Client: The target is a MarR family transcriptional regulator from Imperialibacter.

Target sequence: MQNKYGFLIEVASRQIKQAFQRKLQQSGTGLTVDQWVVLDKLSGGPKSQVQVVEAVYKDPPTVTRILDLLGRKNLVVRQADPNDRRKFSVGLTPLGQAVIAQLKPVVDEYRNQGWQGLTDEDYMHLHRVMTKIVHNFEMESAATLMNLTAISDEKAA

Starting nanobody sequence: EVQLVESGGGLVQPGGSLTLSCAASGFTVSSYDMAWYRQAPGKKRELVAYIFRSGFAVYMDSVKGRFTISRDNAKNSVYLQMNSLRAEDTAVYYCAKLNDDGFGDDVEDRLYWGQGTLVTVSS

Predicted starting complex, target first:
């Protein structure tokens, strides 16, 4: 039973991503879903690469590859941190800002189509369920980290 | 030999219209992203409009709704239709081709552009 629900979540996620990818392909920008997500996260202002990794929930090598591709398309640029010259942040170029702004209505239409027929109550239940599941796995990771830290402290003693 | 030749600039009154043309040779315009940049006196060169090789067009806020970038693949040319011109649109306009040759820190070093055409918007 529970594997059935996990599989349904996977199928829904895959269908949503595939539909979005088709819409992006039709837009003609040549962006993948993963690339668009990075651009969207940067629309709120520059972020360090660590902050980008955290915001998009992908491994660092994957994020590096995405940022390189977006840079080649002139959509992002790396800038020195004005408060620490040894740190760099990633920001949108003027083209990147314009692409996000001009694609947003198309993306919003796709999102609304994908959620057609759902009520506000459905959204609240979905949010509660998904947040709980994510929280449960985060608590497991935190507990594992705390146990490793305790072991390390005992050995140092 | 890659060449971009801009034309169609001139003196126009506020509220007027102009069409800029960019004749390309040495490459196929449909195979590359193309753009119009402009440089006003004493200012740095800025993006105005960008057309992806697919035909998708993007505009800076200062010109959106007034300017239209397009291309004619049969003539190997790119155009900028400028309507409702304002004094702040006065600049040298450059047609540009984005090189695909890799990732770098400075996008302007990856652009190839022509000598430009002057647009003056004045009473």
């Amino acid at each position: 039973m529970q594997n059935k629900y996990g599989f349904l979540i996977e199928v829904a996620s895959r269908q949503i991503k595939q539909a979005f990818q088709r819409k992006l392909q039709q837009s003609g920008t040549g962006l993948t879903v993963d690339q668009w997500v990075v651009l969207d996260k940067l629309s709120g202002g520059p972020k360090s690469q660590v902050q980008v990794v955290e915001a998009v929930y992908k491994d660092p090598p994957t994020v590096t590859r995405i940022l390189d591709l977006l840079g080649r398309k002139n959509l992002v640029v790396r800038q020195a941190d004005p408060n620490d010259r040894r740190k760099f942040s990633v920001g949108l170029t003027p083209l990147g800002q314009a692409v996000i702004a001009q694609l947003k209505p198309v993306v919003d239409e796709y999102r609304n189509q994908g959620w057609q027929g759902l009520t506000d109550e459905d959204y609240m239940h979905l949010h509660r369920v998904m947040t709980k599941i994510v929280h449960n796995f985060e608590m497991e990771s935190a507990a594992t980290l705390m146990n490793l830290t305790a072991i390390s402290d005992e050995k140092a003693a | 030999e890659v060449q971009l030749v801009e034309s169609g600039g001139g003196l126009v009154q506020p509220g007027g219209s102009l069409t800029l043309s960019c004749a390309a040779s040495g490459f196929t315009v449909s195979s590359y992203d193309m753009a119009w940049y402009r440089q006003a006196p004493g200012k740095k060169r800025e993006l105005v409009a960008y057309i992806f090789r697919s035909g998708f067009a993007v505009y800076m806020d200062s010109v959106k709704g007034r300017f239209t970038i397009s291309r004619d693949n049969a003539k190997n040319s790119v155009y900028l239709q400028m309507n409702s011109l304002r004094a702040e649109d006065t600049a040298v306009y450059y047609c540009a081709k984005l090189n695909d040759d890799g990732f770098g820190d400075d996008v302007e070093d990856r652009l190839y552009w022509g000598q430009g055409t002057l647009v003056t918007v004045s009473s």

Consultant: The structures and effects on binding discussed here are computed, so treat them as plausible estimates rather than measurements.

Client: Can you tell me whether F52S in the binder improves or worsens binding?

Consultant: It worsens predicted binding. The binder's Phe52, in CDR2, rests against Val99 on a target helix. Serine leaves no reliable bound arrangement, perhaps because a small polar group cannot cover that hydrophobic spot.

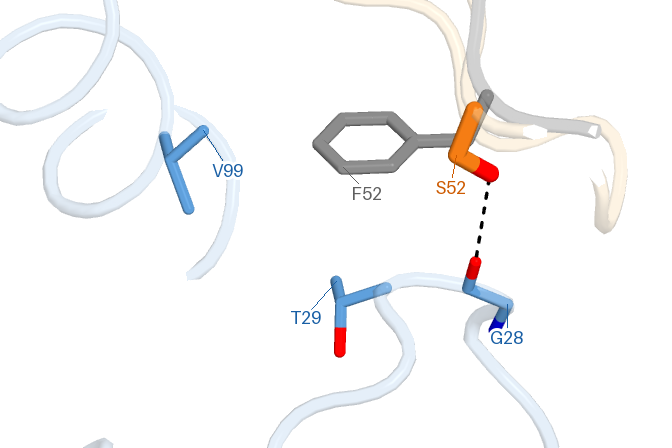
F52S beside target Gly28, Thr29 and Val99, with the old side chain gray, the new one orange and target residues blue. These views use one predicted model apiece and draw its polar contacts as dashes; a bond that most other predictions lack is treated as absent in the text.

Client: If we swap in Y50M, does the binder hold on any differently?

Consultant: Yes, it is predicted to lose hold. Tyr50 in CDR2 lies against the target's helical Leu95, and with methionine the binder's placement is uncertain. Methionine is hydrophobic too, so the ring's shape may matter.

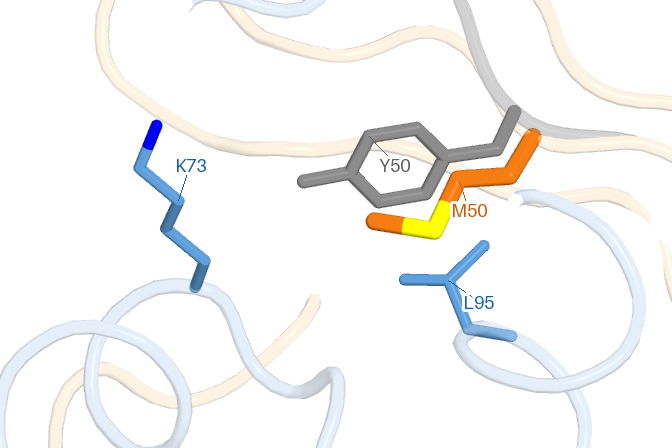
Y50M beside target Lys73 and Leu95.

Client: Does Y50S with F103M compromise binding?

Consultant: Yes, in the prediction, so the starting design remains the current lead. This variant removes both the ring against target Leu95 and a CDR3 ring touching target Gly71, Arg72 and Arg78. No dependable complex emerges, and the two effects cannot be separated.

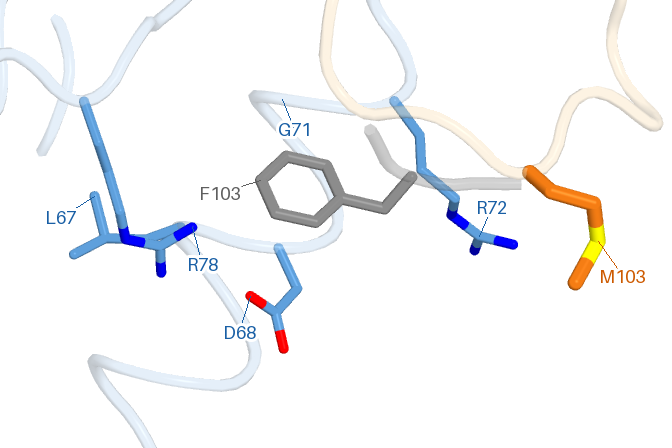
F103M, laid onto the earlier design's pose, near target Gly71, Arg72 and Arg78.

Client: Does binding rise after S54G?

Consultant: Yes, predicted binding rises sharply, making this the current lead. Ser54 in CDR2 hydrogen-bonds to the backbone of Gly28 in a target loop. Gly54 bonds to it backbone to backbone, as the binder's Phe56 now does too. Having no side chain probably lets the loops fit more closely. Target Lys73 also gains a salt bridge with binder Asp33, though the binder's like-charged Arg53 comes near it.

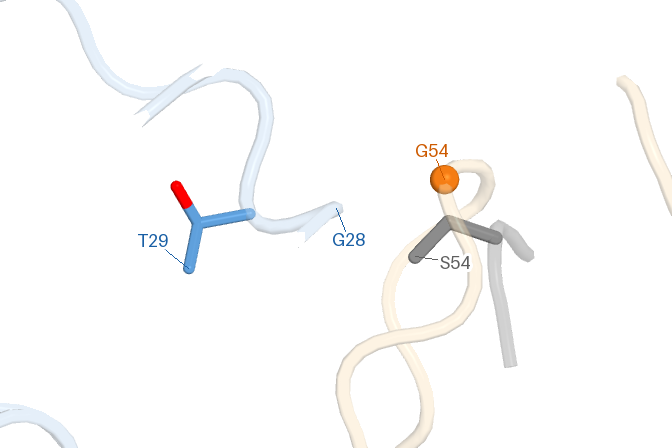
S54G beside target Gly28 and Thr29.

Client: Does G54L with Y59S improve or worsen binding?

Consultant: It is expected to worsen it. Leu54 touches target Gly28 without glycine's backbone bond. Further along CDR2, Ser59 loses the bond from Tyr59's backbone to target Gln102, although binder Ala57 picks one up. The salt bridge to target Lys73 also goes. Either substitution could be responsible.

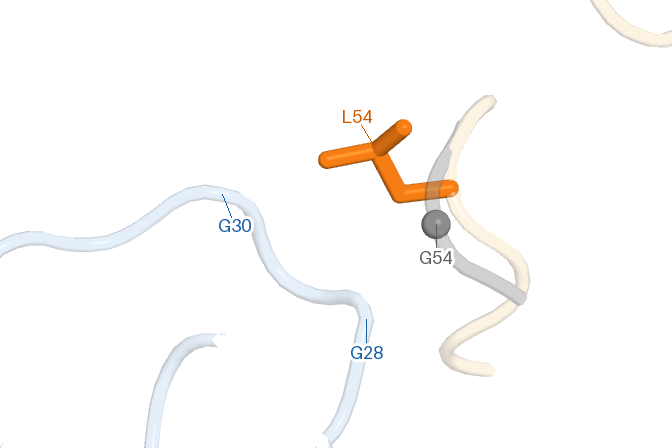
G54L beside target Gly28 and Gly30.

Client: With R53I and L98E, does the binder hold on any differently?

Consultant: Yes, its modelled hold weakens. Ile53 removes the positive charge near target Lys73 but makes no lasting contact. In CDR3, Leu98 leans on that lysine, whereas Glu98 only grazes target Arg72. The binder's Phe56 also loses its backbone bond. Charges that look complementary need not form a salt bridge.

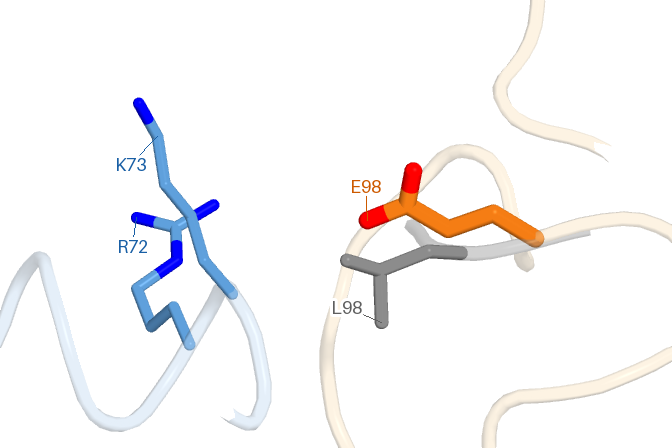
L98E beside target Arg72 and Lys73.

Client: Does R53S with F56L compromise binding relative to the current lead?

Consultant: Yes, predicted binding falls steeply. Arg53 sits near target Lys73, while Phe56 in CDR2 spans target Ser27, Gly28, Thr29, Gln102 and Leu103. The variant cannot be placed reliably. Leucine may be too small to bridge that loop and helix, though this pair does not isolate it.

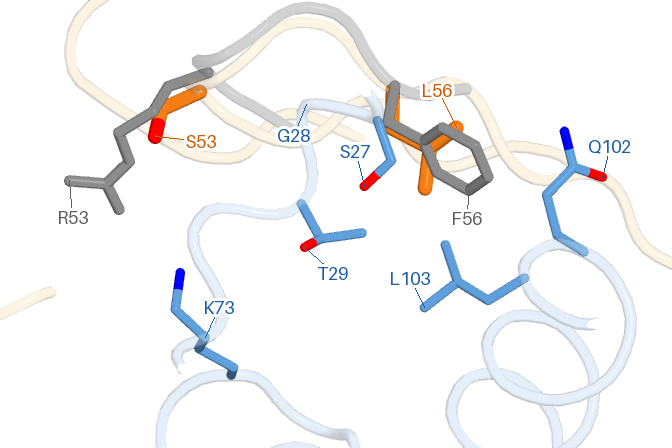
F56L and R53S with target Ser27, Gly28, Thr29, Lys73, Gln102 and Leu103.

Client: Tell me whether binding rises after A57I with L111F.

Consultant: Yes, it is predicted to rise, and both join the current lead. Binder position 57 only brushes target Gln102 either way. In CDR3, Leu111 has no stable partner, but Phe111 reaches Asn74 in a target loop, which also gains a hydrogen bond from binder Tyr37. The binder's Phe52 adds contact with target Leu95. These gains may outweigh losing Phe56's backbone bond and the salt bridge to target Lys73, whose closeness to binder Arg53 also ends. Neither substitution can be credited alone.

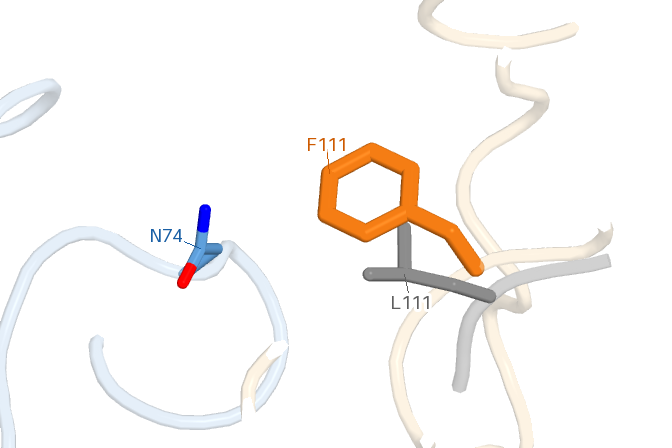
L111F beside target Asn74.

Client: Is binding better or worse with G55E and V58T?

Consultant: Worse, by prediction. Binder position 55 skims target Gly28 before and after. Val58 in CDR2 nestles against target Leu95, Ala98 and Val99; threonine keeps only Ala98 and hydrogen-bonds to Gln102. That may be a poor trade on a hydrophobic helix face, although replacing glycine could also strain the loop.

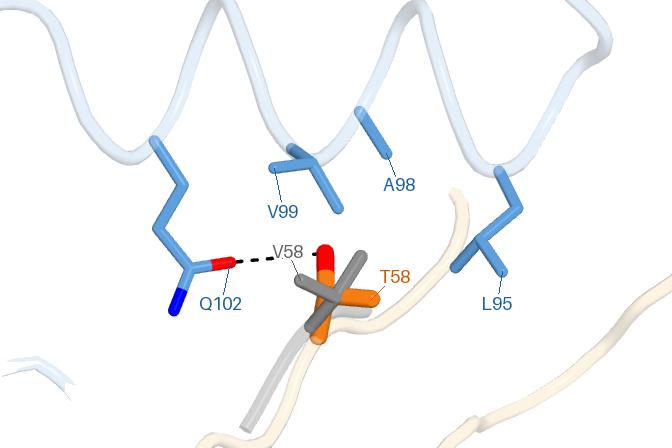
V58T beside target Leu95, Ala98, Val99 and Gln102.

Client: If we swap in R53S alone, does the hold change?

Consultant: Not really; it is computed to be about the same, and the current lead keeps arginine. Neither side chain engages the target consistently here, which may explain the tolerance.

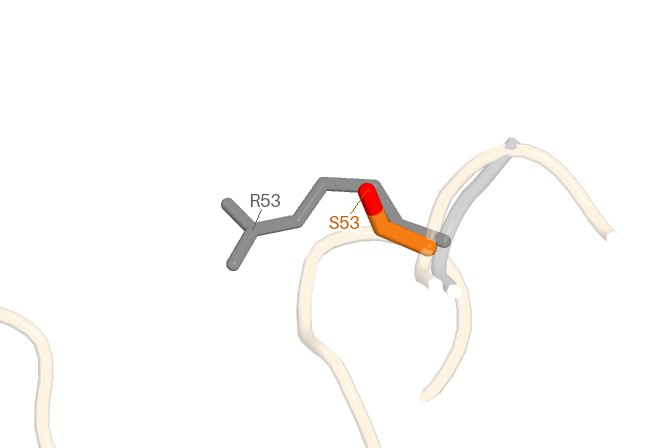
R53S, with no target residue close enough to draw.

Client: Does F52M with F111N compromise binding?

Consultant: Yes, the predicted loss is large. Phe52 covers target Thr29, Leu95 and Val99, and Phe111 meets target Asn74. Without those rings, no trustworthy arrangement appears. This fits the F52S result, but either substitution may contribute.

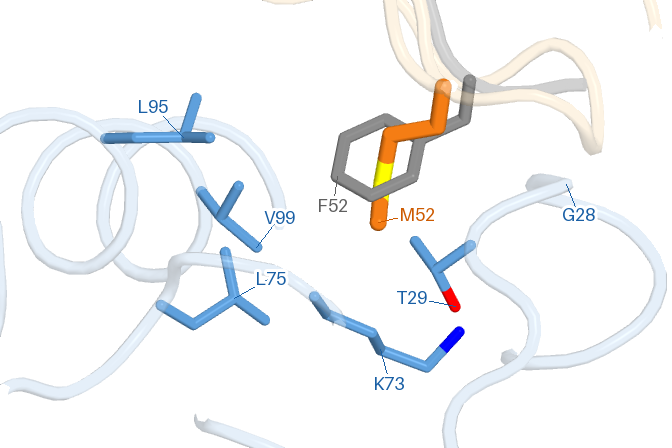
F52M among target residues including Thr29, Leu95 and Val99.

Client: Does binding rise after F56L alone?

Consultant: No, it falls in the prediction. Leucine keeps target Gly28 and Thr29 but loses Ser27, Gln102 and Leu103, suggesting that the ring's breadth is needed to reach the helices as well as the loop.

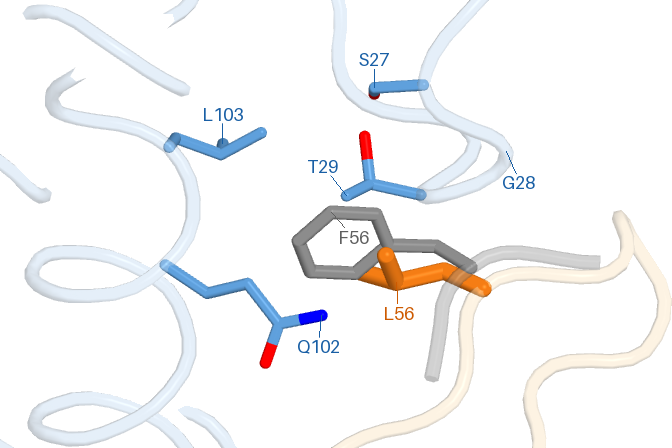
F56L beside target Ser27, Gly28, Thr29, Gln102 and Leu103.

Client: Can you tell me whether F52W with Y59H improves or worsens binding?

Consultant: It greatly worsens predicted binding. Trp52 touches the same target residues as phenylalanine. The backbone bond to target Gln102 moves from binder position 59 to Ile57, and binder Val58 loses target Ala98 and Val99. Tryptophan may crowd the site, but the contacts do not explain so large a drop.

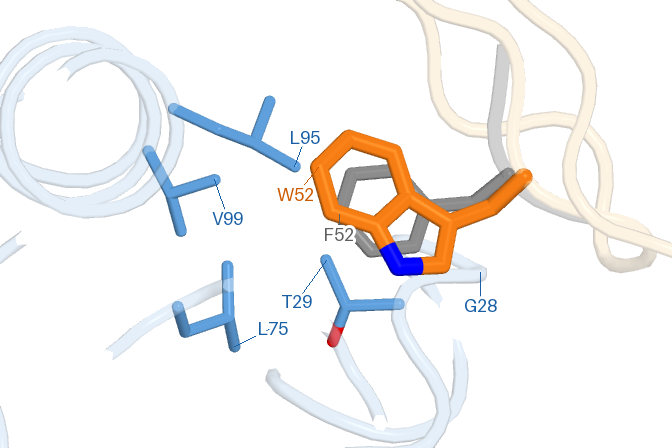
F52W among target residues including Thr29, Leu95 and Val99.

Client: Does the variant with L98V and R110M hold on any differently?

Consultant: Yes, it is expected to hold less well. In CDR3, Val98 loses leucine's light contact with target Arg72 and Lys73. Arg110 just brushes target Gly71, whereas Met110 settles against target Asn74, which loses its contacts with binder Tyr37 and Phe111. Methionine may displace better partners, or the shorter valine may cost something.

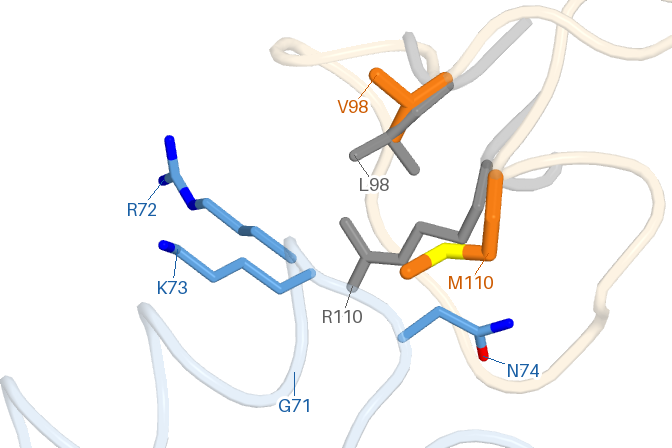
R110M and L98V beside target Gly71, Arg72, Lys73 and Asn74.

Client: Does R110L compromise binding relative to the current lead?

Consultant: No, predicted binding roughly matches it, and Arg110 stays. Leucine also reaches target Asn74, without dislodging its other partners. An added contact is not necessarily a gain.

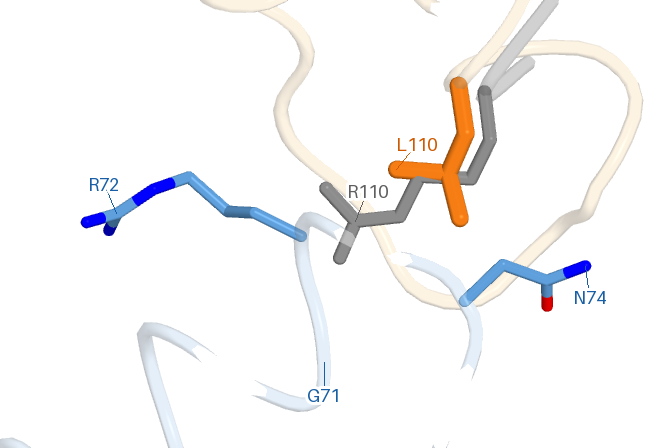
R110L beside target Gly71, Arg72 and Asn74.

Client: Tell me whether binding rises after Y59H with G104K.

Consultant: Yes, modelled binding rises, and this becomes the current lead. Neither His59 nor CDR3's Lys104 keeps in contact with the target, so the benefit may be indirect: binder Phe103 gains contact with target Leu67 and Gly71. Binder Ile57 again takes over the bond to target Gln102, and binder Val58 loses the same contacts as in the earlier Y59H variant. That points toward Trp52 as the earlier problem, although none of these substitutions is isolated.

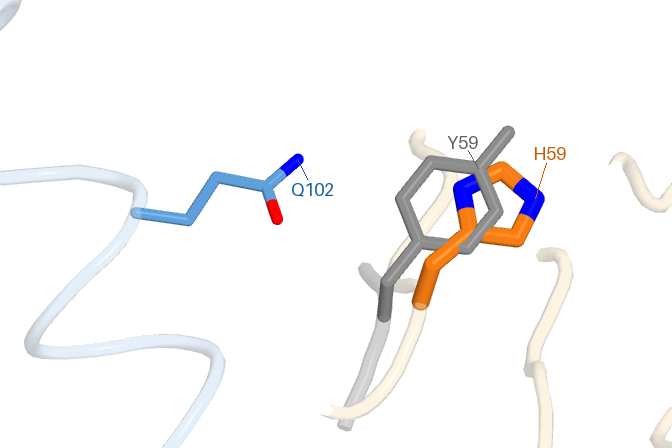
Y59H beside target Gln102.

Client: Does V107D improve or worsen binding?

Consultant: It is predicted to worsen it. Neither residue at this CDR3 position has a steady target partner, yet Arg78, on a target strand, loses its bond to binder Phe103's backbone and its salt bridge with binder Asp105. The added negative charge may reshape the loop.

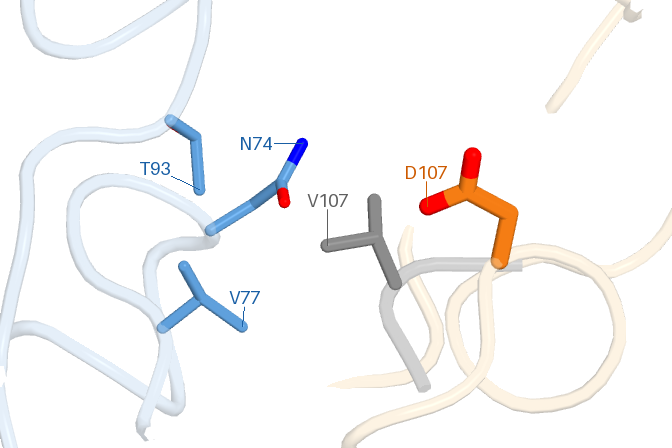
V107D near target Asn74, Val77 and Thr93.

Client: Which design is best overall?

Consultant: The variant carrying S54G, A57I, Y59H, G104K and L111F. It is predicted to bind far better than the start, with a confidently modelled interface.

Its sequence: EVQLVESGGGLVQPGGSLTLSCAASGFTVSSYDMAWYRQAPGKKRELVAYIFRGGFIVHMDSVKGRFTISRDNAKNSVYLQMNSLRAEDTAVYYCAKLNDDGFKDDVEDRFYWGQGTLVTVSS

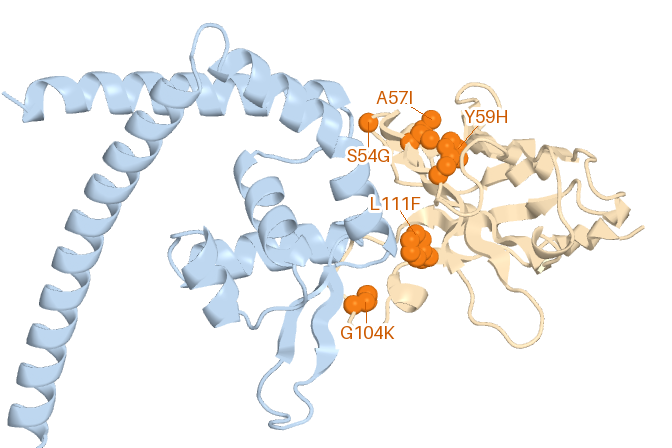
The final complex, with the target pale blue, the binder pale orange and side chains that differ from the start as orange spheres.

Client: What does this target want from a binder?

Consultant: The predictions favor hydrophobic cover for the target helix around Leu95 and Val99, supplied by binder Tyr50, Phe52 and Val58, with framework Leu47 and Met60 alongside. They favor glycine at binder position 54, against the target's Gly28 loop, and a broad ring, Phe56, joining that loop to the helix.

In CDR3, the favored arrangement has aromatic Phe103 across the target's Leu67 helix and Arg78 strand, and acidic Asp105 paired with that arginine. Binder Leu98 rests on target Lys73, and binder Phe111 on target Asn74. The binder tolerates serine at 53 and leucine at 110.

The predictions argue against removing the binder's rings at 50, 52 or 56, or placing aspartate at 107. Less certainly, since the evidence comes from paired substitutions, they disfavor tryptophan at 52, bulk at 54, a polar residue at 58 and replacing Leu98.